The target is a thermonuclease family protein from Paracoccus.

Target sequence: MPTEVAAPATPSRFDFAGQVTRVVDGDTFWINGQRSRVRVWGLDAPEIGNAGGSTATAQLAGLVSGHSVQCRMRDVDRYGRIVGQCWLPDGRDIAATMMISSGTAREYCRFSGNYYGTC

Starting nanobody (VHH) sequence: QVQLVESGGGLVQAGGSLRLSCAASGFTVSRGLMYWYRQAPGKEREWVAAIMPGEGWTRYADSVKGRFTISRDNAKNTVYLQMNSLKPEDTAVYYCNVSLPTSSGGLNNYWGQGTQVTVSA

The predicted pose of the binder on its target:
């Protein structure tokens, strides 16, 4: 039986939104009006240049590029970047979708506390 | 119209303390992601501290952790940076910044004009 990823319901409100204008790697993208990049909360993707990194980057780009995403502002990381839990217009949680589809991106269990149920 | 006005900078000896203020108008500070940045001569502007909207969790760059404290006074619509154990390396222009969600759902960034902090050896 494959491990299931919990797909949380779309929240009743969001903190911010924006059109994705550039994907940096498998867990990071830019939106319109951003001073800093948005890192996808709860998702750990291989860095570009490492095994699986270009695949994860292409998968995130295919999922989000050109779409408006809506996000909950979860944290600021050690580099000052916004860490956001983000949803596609069709209601899919981006982190969960990446965990299901990518084969290389995983739940970032240290920070998510098993929110997606894959730890 | 959103405005951020920093104050409280000055000259201080190493080991000393200063408190910077960022008076905000045009929005409620608890609704924005409020930051302090700094820029030393000839260097890139760097992030220093952040206070999250709502509950007000705080985050710090490694270089200031344990010495600086960001805080917010909602009644005065003001964000502070308490700087203790100051070092000459802390010499910079300090900027207040907000990442502010708009009614359309986007994020806008606004900057203050900065306040000079000089830490003498």
């Amino acid at each position: 039986m494959p491990t299931e990823v919990a797909a949380p319901a779309t929240p009743s409100r969001f903190d911010f939104a924006g059109q994705v204008t550039r994907v940096v790697d498998g867990d990071t993208f830019w939106i319109n009006g951003q001073r800093s990049r948005v890192r996808v909360w709860g998702l750990d993707a291989p860095e570009i240049g490492n095994a699986g990194g270009s695949t994860a980057t292409a998968q995130l780009a295919g999922l989000v590029s050109g779409h408006s995403v809506q996000c909950r502002m979860r944290d600021v990381d050690r580099y000052g970047r916004i860490v956001g839990q983000c949803w596609l217009p069709d209601g899919r949680d981006i982190a969960a979708t990446m965990m299901i589809s990518s084969g290389t991106a995983r739940e970032y269990c240290r920070f998510s506390g098993n929110y997606y149920g894959t730890c | 119209q959103v405005q951020l006005v920093e104050s409280g900078g000055g000259l201080v000896q190493a080991g000393g303390s200063l408190r910077l203020s960022c008076a905000a108008s045009g929005f409620t500070v608890s609704r924005g992601l409020m930051y302090w940045y700094r820029q030393a001569p000839g260097k890139e502007r760097e992030w220093v501290a952040a206070i999250m909207p709502g509950e007000g969790w705080t985050r710090y760059a490694d270089s200031v952790k344990g010495r600086f404290t960001i805080s917010r006074d909602n009644a005065k619509n003001t964000v502070y940076l308490q700087m203790n154990s100051l070092k000459p390396e802390d010499t910079a222009v300090y900027y207040c910044n907000v990442s502010l969600p708009t009614s359309s759902g986007g994020l806008n960034n606004y900057w203050g004009q900065g306040t000079q902090v000089t830490v003498s050896a």

All structures and outcomes described here were computed from models of the interface, not measured.

## Round 1: S99L

S99L, in CDR3, decreased predicted affinity. The binder's Ser99 had hydrogen bonded to target Arg35, and with leucine there the nanobody could not be placed reliably. Leucine has no hydroxyl and needs more room, either of which could have mattered beside the arginine.

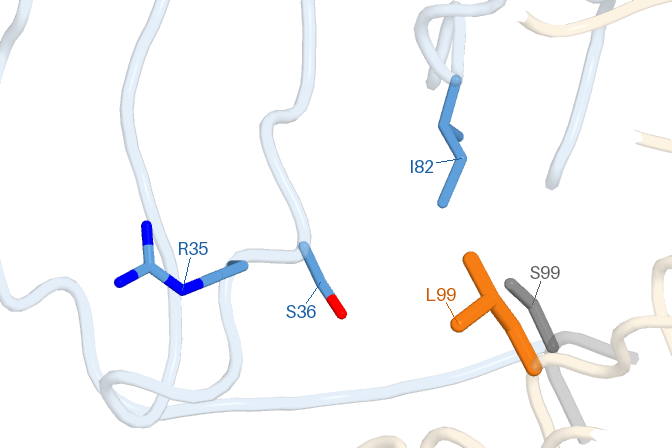
S99L with target Arg35, Ser36 and Ile82; in the close-ups, the old side chain is gray, the new one orange and the target's residues blue. In every panel, a dashed line is a polar contact in that particular model; some don't hold up in repeat predictions, and the text doesn't count them.

## Round 2: N109E

With N109E, also in CDR3, predicted affinity stayed about the same, and the mutation was not kept. Asn109 had rested against target Arg35 and hydrogen bonded to it. Glutamate offered a complementary charge, but in this model it only grazed the arginine and formed no salt bridge.

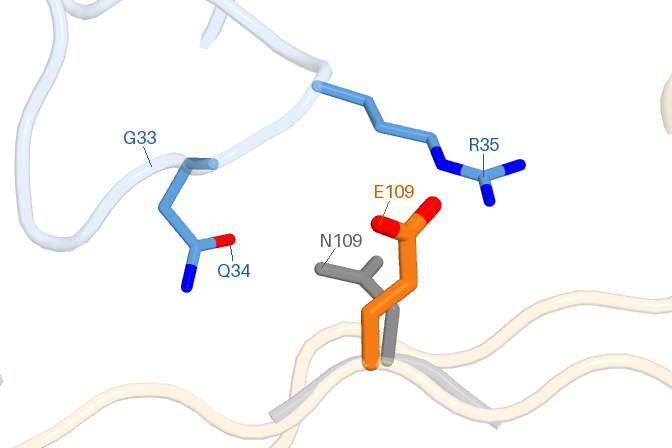
N109E beside target Gly33, Gln34 and Arg35.

## Round 3: M52L/N109Q

M52L/N109Q lowered predicted affinity. Met52 in CDR2 had lain against target Met73, Asp75 and Val76, while Asn109 engaged target Arg35. The variant docked differently, with Leu52 on target Trp87 and Gln109 on target Ile100. Since both mutations came together and the whole nanobody moved, neither could be blamed alone.

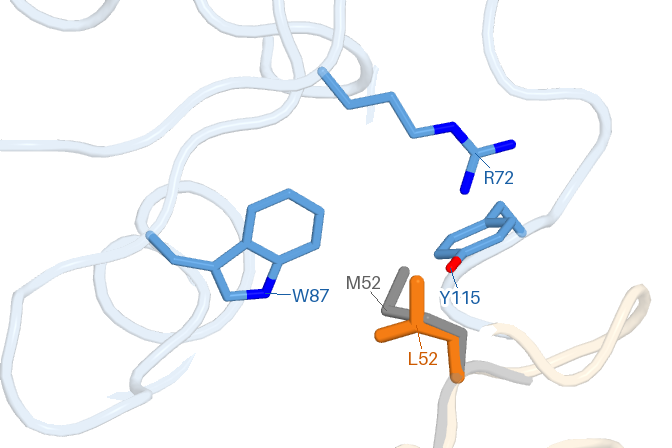
M52L with target Arg72, Trp87 and Tyr115, the old binder superimposed on the new pose.

## Round 4: L33E/N97F

L33E/N97F caused a large decrease in predicted affinity and left no dependable binding mode. Leu33 in CDR1 had sat on a hydrophobic patch formed by target Met73, Val76 and Ile82, and Asn97 in CDR3 had hydrogen bonded to target Arg35. Burying a charge in that patch and replacing a polar partner with a bulky ring were both plausible costs.

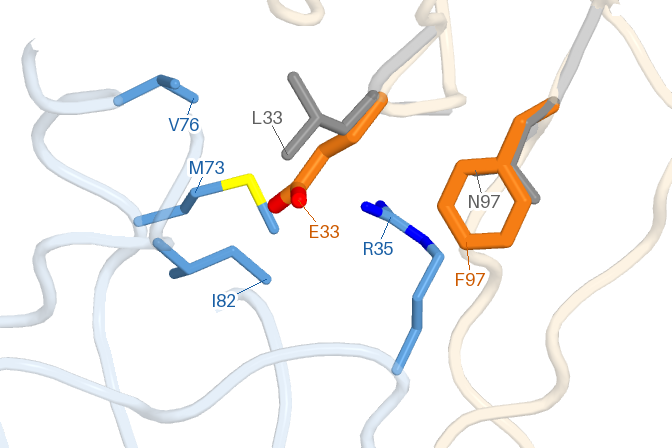
L33E/N97F laid onto the earlier pose, with target Arg35, Met73, Val76 and Ile82.

## Round 5: L33F

After L33F alone, predicted affinity fell sharply, and the modelled complex was again uncertain. Phenylalanine is hydrophobic like leucine, so that property was apparently not enough. The space against target Met73, Val76 and Ile82 probably suited a branched aliphatic chain better than a larger, flat ring.

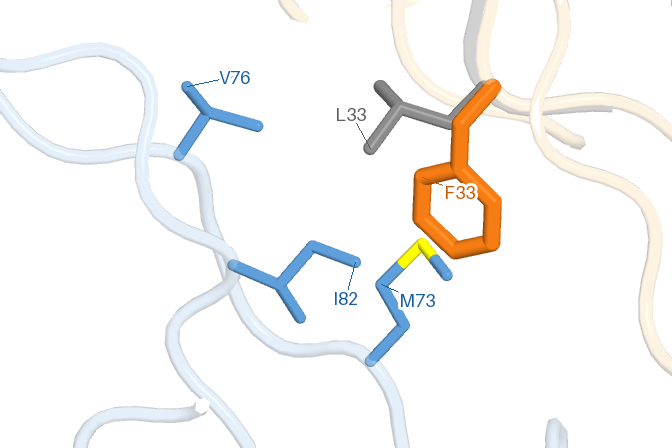
L33F overlaid on the earlier pose, near target Met73, Val76 and Ile82.

## Round 6: A50V/R59Y

The CDR2 pair A50V/R59Y greatly decreased predicted affinity. Ala50 and Arg59 had both touched target Val76, and Arg59 had formed a salt bridge with target Asp75. The variant had no trustworthy placement. Tyrosine could not supply the positive charge, and valine may have crowded the target, but the two effects were not separated.

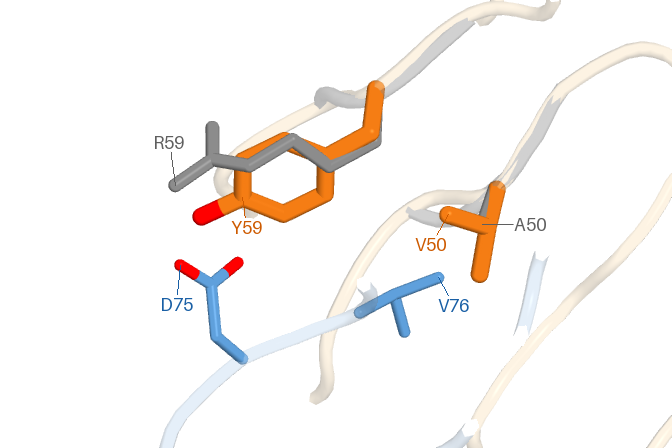
A50V/R59Y set onto the earlier pose, with target Asp75 and Val76.

## Round 7: G54R

G54R, in CDR2, increased predicted affinity and replaced the starting sequence as the best design so far. Gly54 had made no consistent contact, whereas Arg54 lay against target Asp15 and formed a salt bridge with it. That pairing presumably outweighed repulsion from the nearby target Arg72.

Elsewhere, the binder's Trp47 gained a hydrogen bond to the backbone of target Arg78, and its Pro101 met target Phe16. Binder Gly105 switched its backbone hydrogen bond from target Ala17 to Asn32, while binder Met52 lost touch with target Met73.

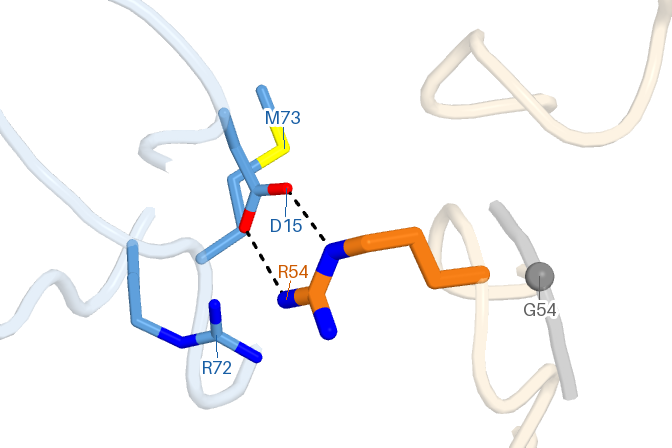
G54R among target Asp15, Arg72 and Met73.

## Round 8: G106I

G106I, in CDR3, left predicted affinity essentially unchanged and was not carried forward. Gly106 had made a backbone hydrogen bond with target Ala17, while Ile106 leaned on target Asn32 instead. The binder's Gly105 took over the Ala17 bond and its Asn108 bonded to target Arg35, but its Pro101 left target Phe16. The gains and losses seem to have balanced.

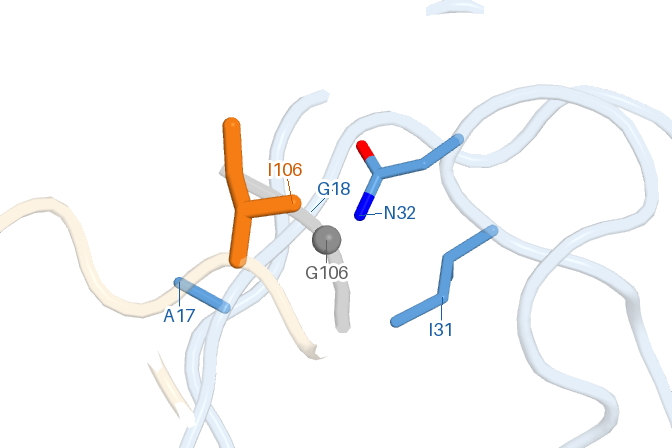
G106I with target Ala17, Gly18, Ile31 and Asn32.

## Round 9: G105H

At the neighbouring position, G105H decreased predicted affinity. The backbone of Gly105 had hydrogen bonded to target Asn32, whereas histidine only brushed target Ala17, Gly18 and Asn32. The ring apparently offered too little to make up for the lost bond. Binder Arg54 also came near target Arg13, a possible source of repulsion.

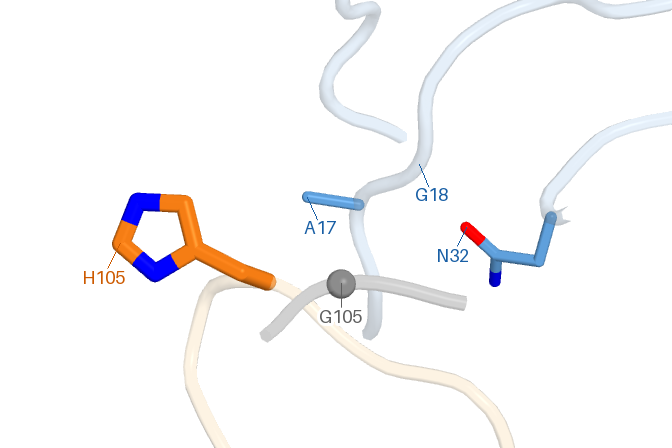
G105H next to target Ala17, Gly18 and Asn32.

## Round 10: L33I/Y35M

With L33I/Y35M in CDR1, predicted affinity dropped steeply. Ile33 still covered target Met73, Val76 and Ile82. Tyr35, however, had lain against target Arg35 and Gly80 and hydrogen bonded to the Gly80 backbone, and Met35 hardly reached that glycine. The contacts point to the missing tyrosine as the likelier cause, though neither mutation was tested alone.

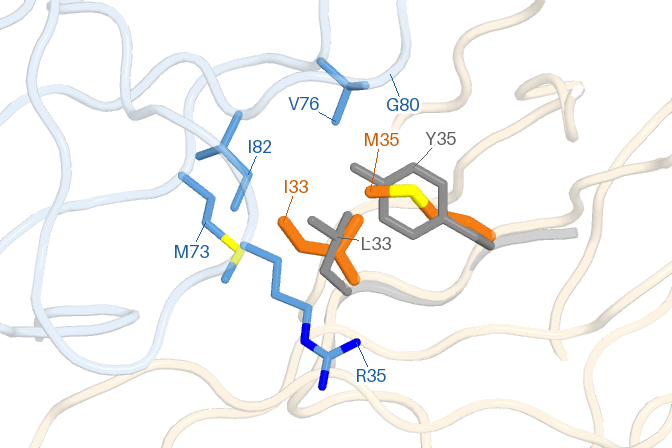
L33I/Y35M with target Arg35, Met73, Val76, Gly80 and Ile82.

## Round 11: R54H/N109E

R54H/N109E raised predicted affinity, and this variant became the best design so far. His54 rested on target Arg13, giving up arginine's salt bridge with target Asp15 but also its like-charge encounter with target Arg72. Binder Glu55 gained a salt bridge with that same Arg13. In CDR3, Glu109 kept the backbone hydrogen bond to target Gln34 and formed a salt bridge with target Arg35, where asparagine had hydrogen bonded.

Better charge matching at both sites is a reasonable explanation. N109E alone had made no difference in round 2, but on another background, so the credit could not be divided.

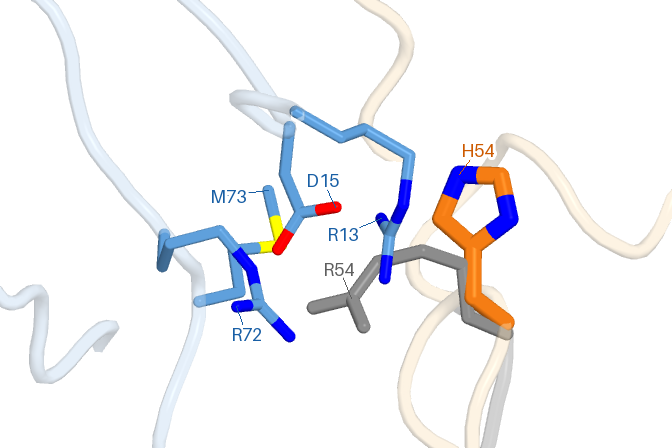
R54H with target Arg13, Asp15, Arg72 and Met73.

## Round 12: M52L

M52L, this time alone, increased predicted affinity and was added to the best design so far. Met52 had touched target Asp75 and Val76, while Leu52 lay against Arg74 and Asp75 on the same target strand. The binder's framework Asp62 also regained a salt bridge with target Arg78, seen in the starting design. The shorter, branched side chain may have seated CDR2 better. The decrease in round 3 therefore probably depended on the accompanying mutation or the earlier background.

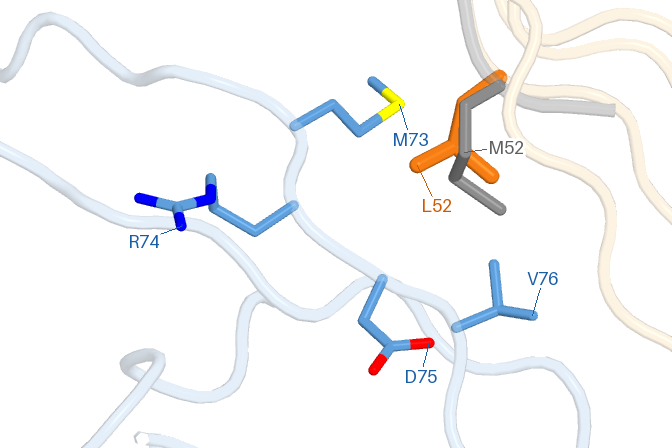
M52L along target Met73, Arg74, Asp75 and Val76.

## Round 13: G106Y

G106Y brought predicted affinity down. Tyr106 spread over target Ala17, Gly18 and Asn32, and the backbone bond with Ala17 passed to binder Gly105. Meanwhile, the binder's Pro53 and Pro101 lost contact with target Asp15 and Phe16, respectively. Making room for the ring may have cost more than its new contacts returned.

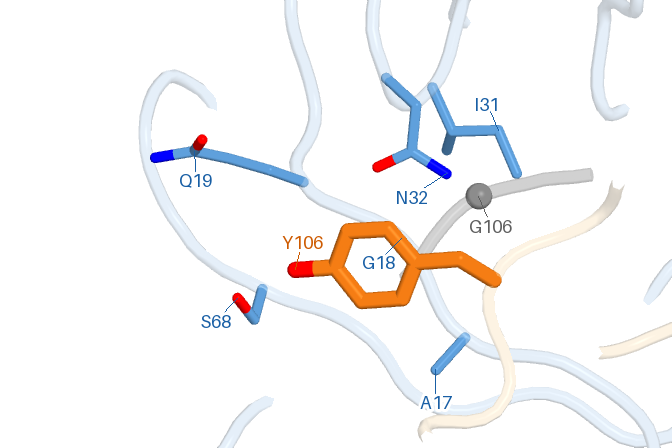
G106Y with target Ala17, Gly18, Gln19, Ile31, Asn32 and Ser68.

## Round 14: L33Y/N97Q

L33Y/N97Q produced a steep decrease in predicted affinity, with no convincing docked arrangement. As in round 5, a ring replaced the leucine that had fitted against target Met73, Val76 and Ile82, which may have been enough to explain the result. The longer Gln97 could also have disturbed the hydrogen bond to target Arg35.

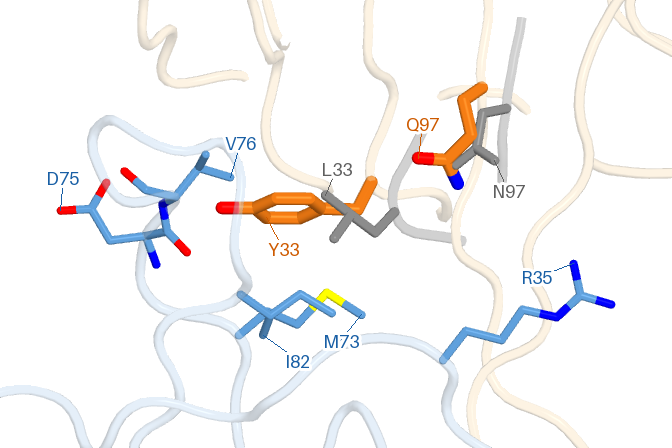
L33Y/N97Q with target Arg35, Met73, Asp75, Val76 and Ile82.

## Round 15: G106F

With G106F, predicted affinity decreased. Phe106 touched target Asn32, and the backbone bond with target Ala17 again moved to binder Gly105, which let go of Asn32. The binder's Pro53 and Pro101 lost the same contacts as in round 13, suggesting that aromatic bulk, more than tyrosine's hydroxyl, was the problem.

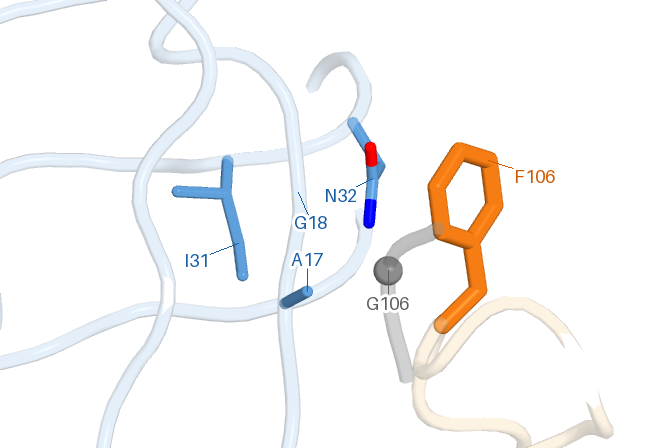
G106F beside target Ala17, Gly18, Ile31 and Asn32.

## Round 16: H54R/G106I

H54R/G106I reduced predicted affinity. Arg54 recovered its salt bridge with target Asp15 but again sat near target Arg72, and binder Glu55 lost its bridge to target Arg13. Ile106 only skimmed target Ala17 and Asn32. G106I had been neutral in round 8, which hints that histidine was the better residue at 54, although isoleucine may have cost more on this background.

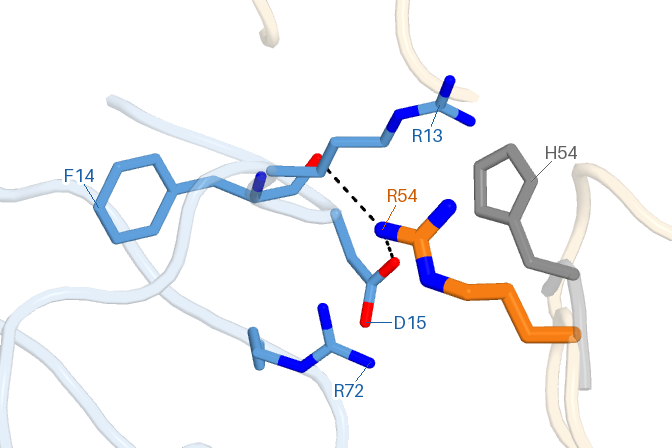
H54R with target Arg13, Phe14, Asp15 and Arg72.

## Round 17: G105N

G105N made little difference to predicted affinity, so glycine stayed. Asn105 preserved the backbone hydrogen bond to target Asn32 and added contact with target Ala17. Keeping that bond may be why asparagine was tolerated where histidine was not. New hydrogen bonds from binder Trp47 to target Tyr79 and binder Leu107 to target Asn32 brought no clear gain, for reasons the contacts do not reveal.

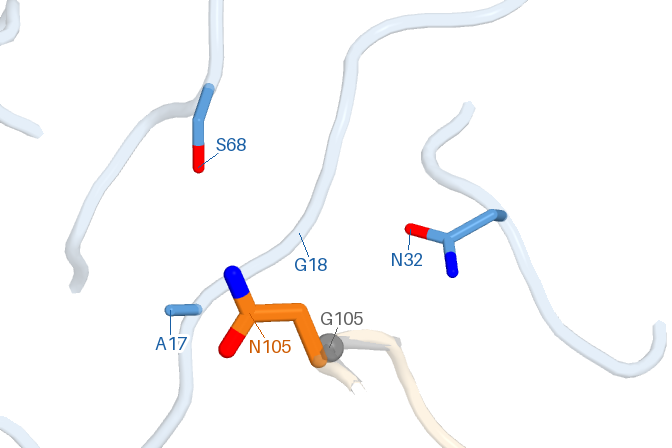
G105N near target Ala17, Gly18, Asn32 and Ser68.

## Round 18: E55Q/R59N

After E55Q/R59N in CDR2, predicted affinity was far lower, and the nanobody's position became uncertain. Glu55 had formed salt bridges with target Arg13 and Arg72, while Arg59 had paired with target Asp75 and touched Val76. Neutral amides cannot make salt bridges, so losing one or both charges was the likely cause.

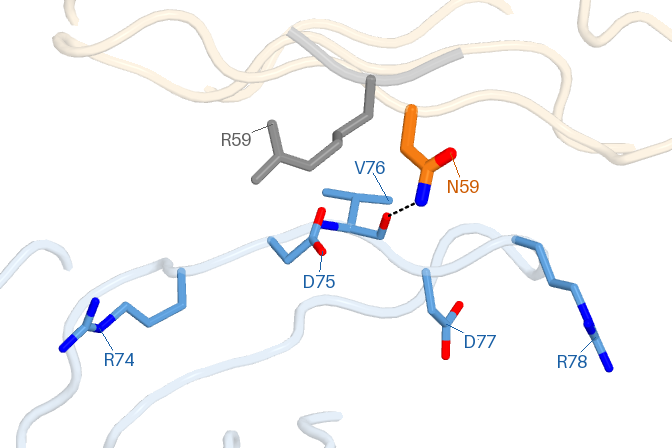
R59N with target Arg74, Asp75, Val76, Asp77 and Arg78.

## Round 19: L33G/S99G

L33G/S99G decreased predicted affinity by a wide margin and gave no reliable complex. It removed the side chains that had met target Met73, Val76 and Ile82 (Leu33) and target Arg35 (Ser99). The glycines probably left gaps and loosened the binder's backbone, though each mutation's share is unknown.

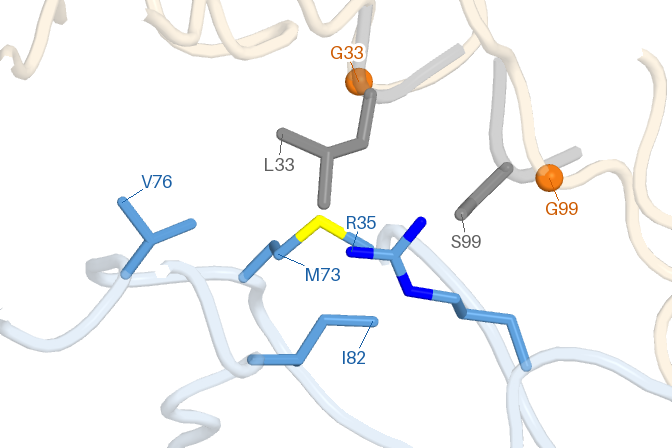
L33G/S99G placed on the earlier pose, with target Arg35, Met73, Val76 and Ile82.

## What the predictions favor

The best design overall came from round 12. It differed from the start by M52L/G54H/N109E, with much higher predicted affinity and a confidently modelled interface.

Final sequence: QVQLVESGGGLVQAGGSLRLSCAASGFTVSRGLMYWYRQAPGKEREWVAAILPHEGWTRYADSVKGRFTISRDNAKNTVYLQMNSLKPEDTAVYYCNVSLPTSSGGLNEYWGQGTQVTVSA

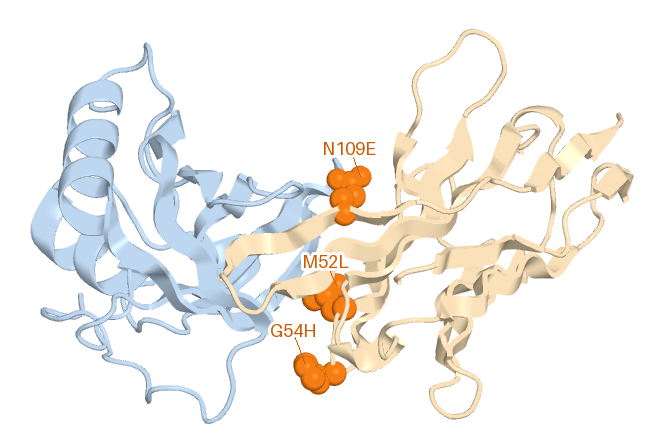
The whole final complex, with the target in pale blue, the binder in pale orange and the side chains that differ from the start as orange spheres.

The predictions favor a binder that covers the target's Met73, Val76 and Ile82 with leucine at position 33. Every variant that changed it fared far worse, although only phenylalanine was tested alone. They also favor polar partners around target Arg35: the binder's Tyr35, Tyr37 and Asn97 for hydrogen bonds, a small Ser99 alongside, and Glu109 for a salt bridge. Framework Trp47 and Asp62 met the target loop around Arg78, but were never varied.

In CDR2, the preferred pattern is leucine at 52, histidine at 54 and complementary charges, with Glu55 facing target Arg13 and Arg72 and Arg59 facing target Asp75. In CDR3, positions 105 to 107 hold the target through backbone hydrogen bonds, with Leu107 adding hydrophobic contact, and nothing tried at 105 or 106 beat glycine. The models argue against aromatic rings at binder positions 33 and 106, histidine at 105, leucine at 99, and combinations that remove Tyr35 or the charges at 55 and 59.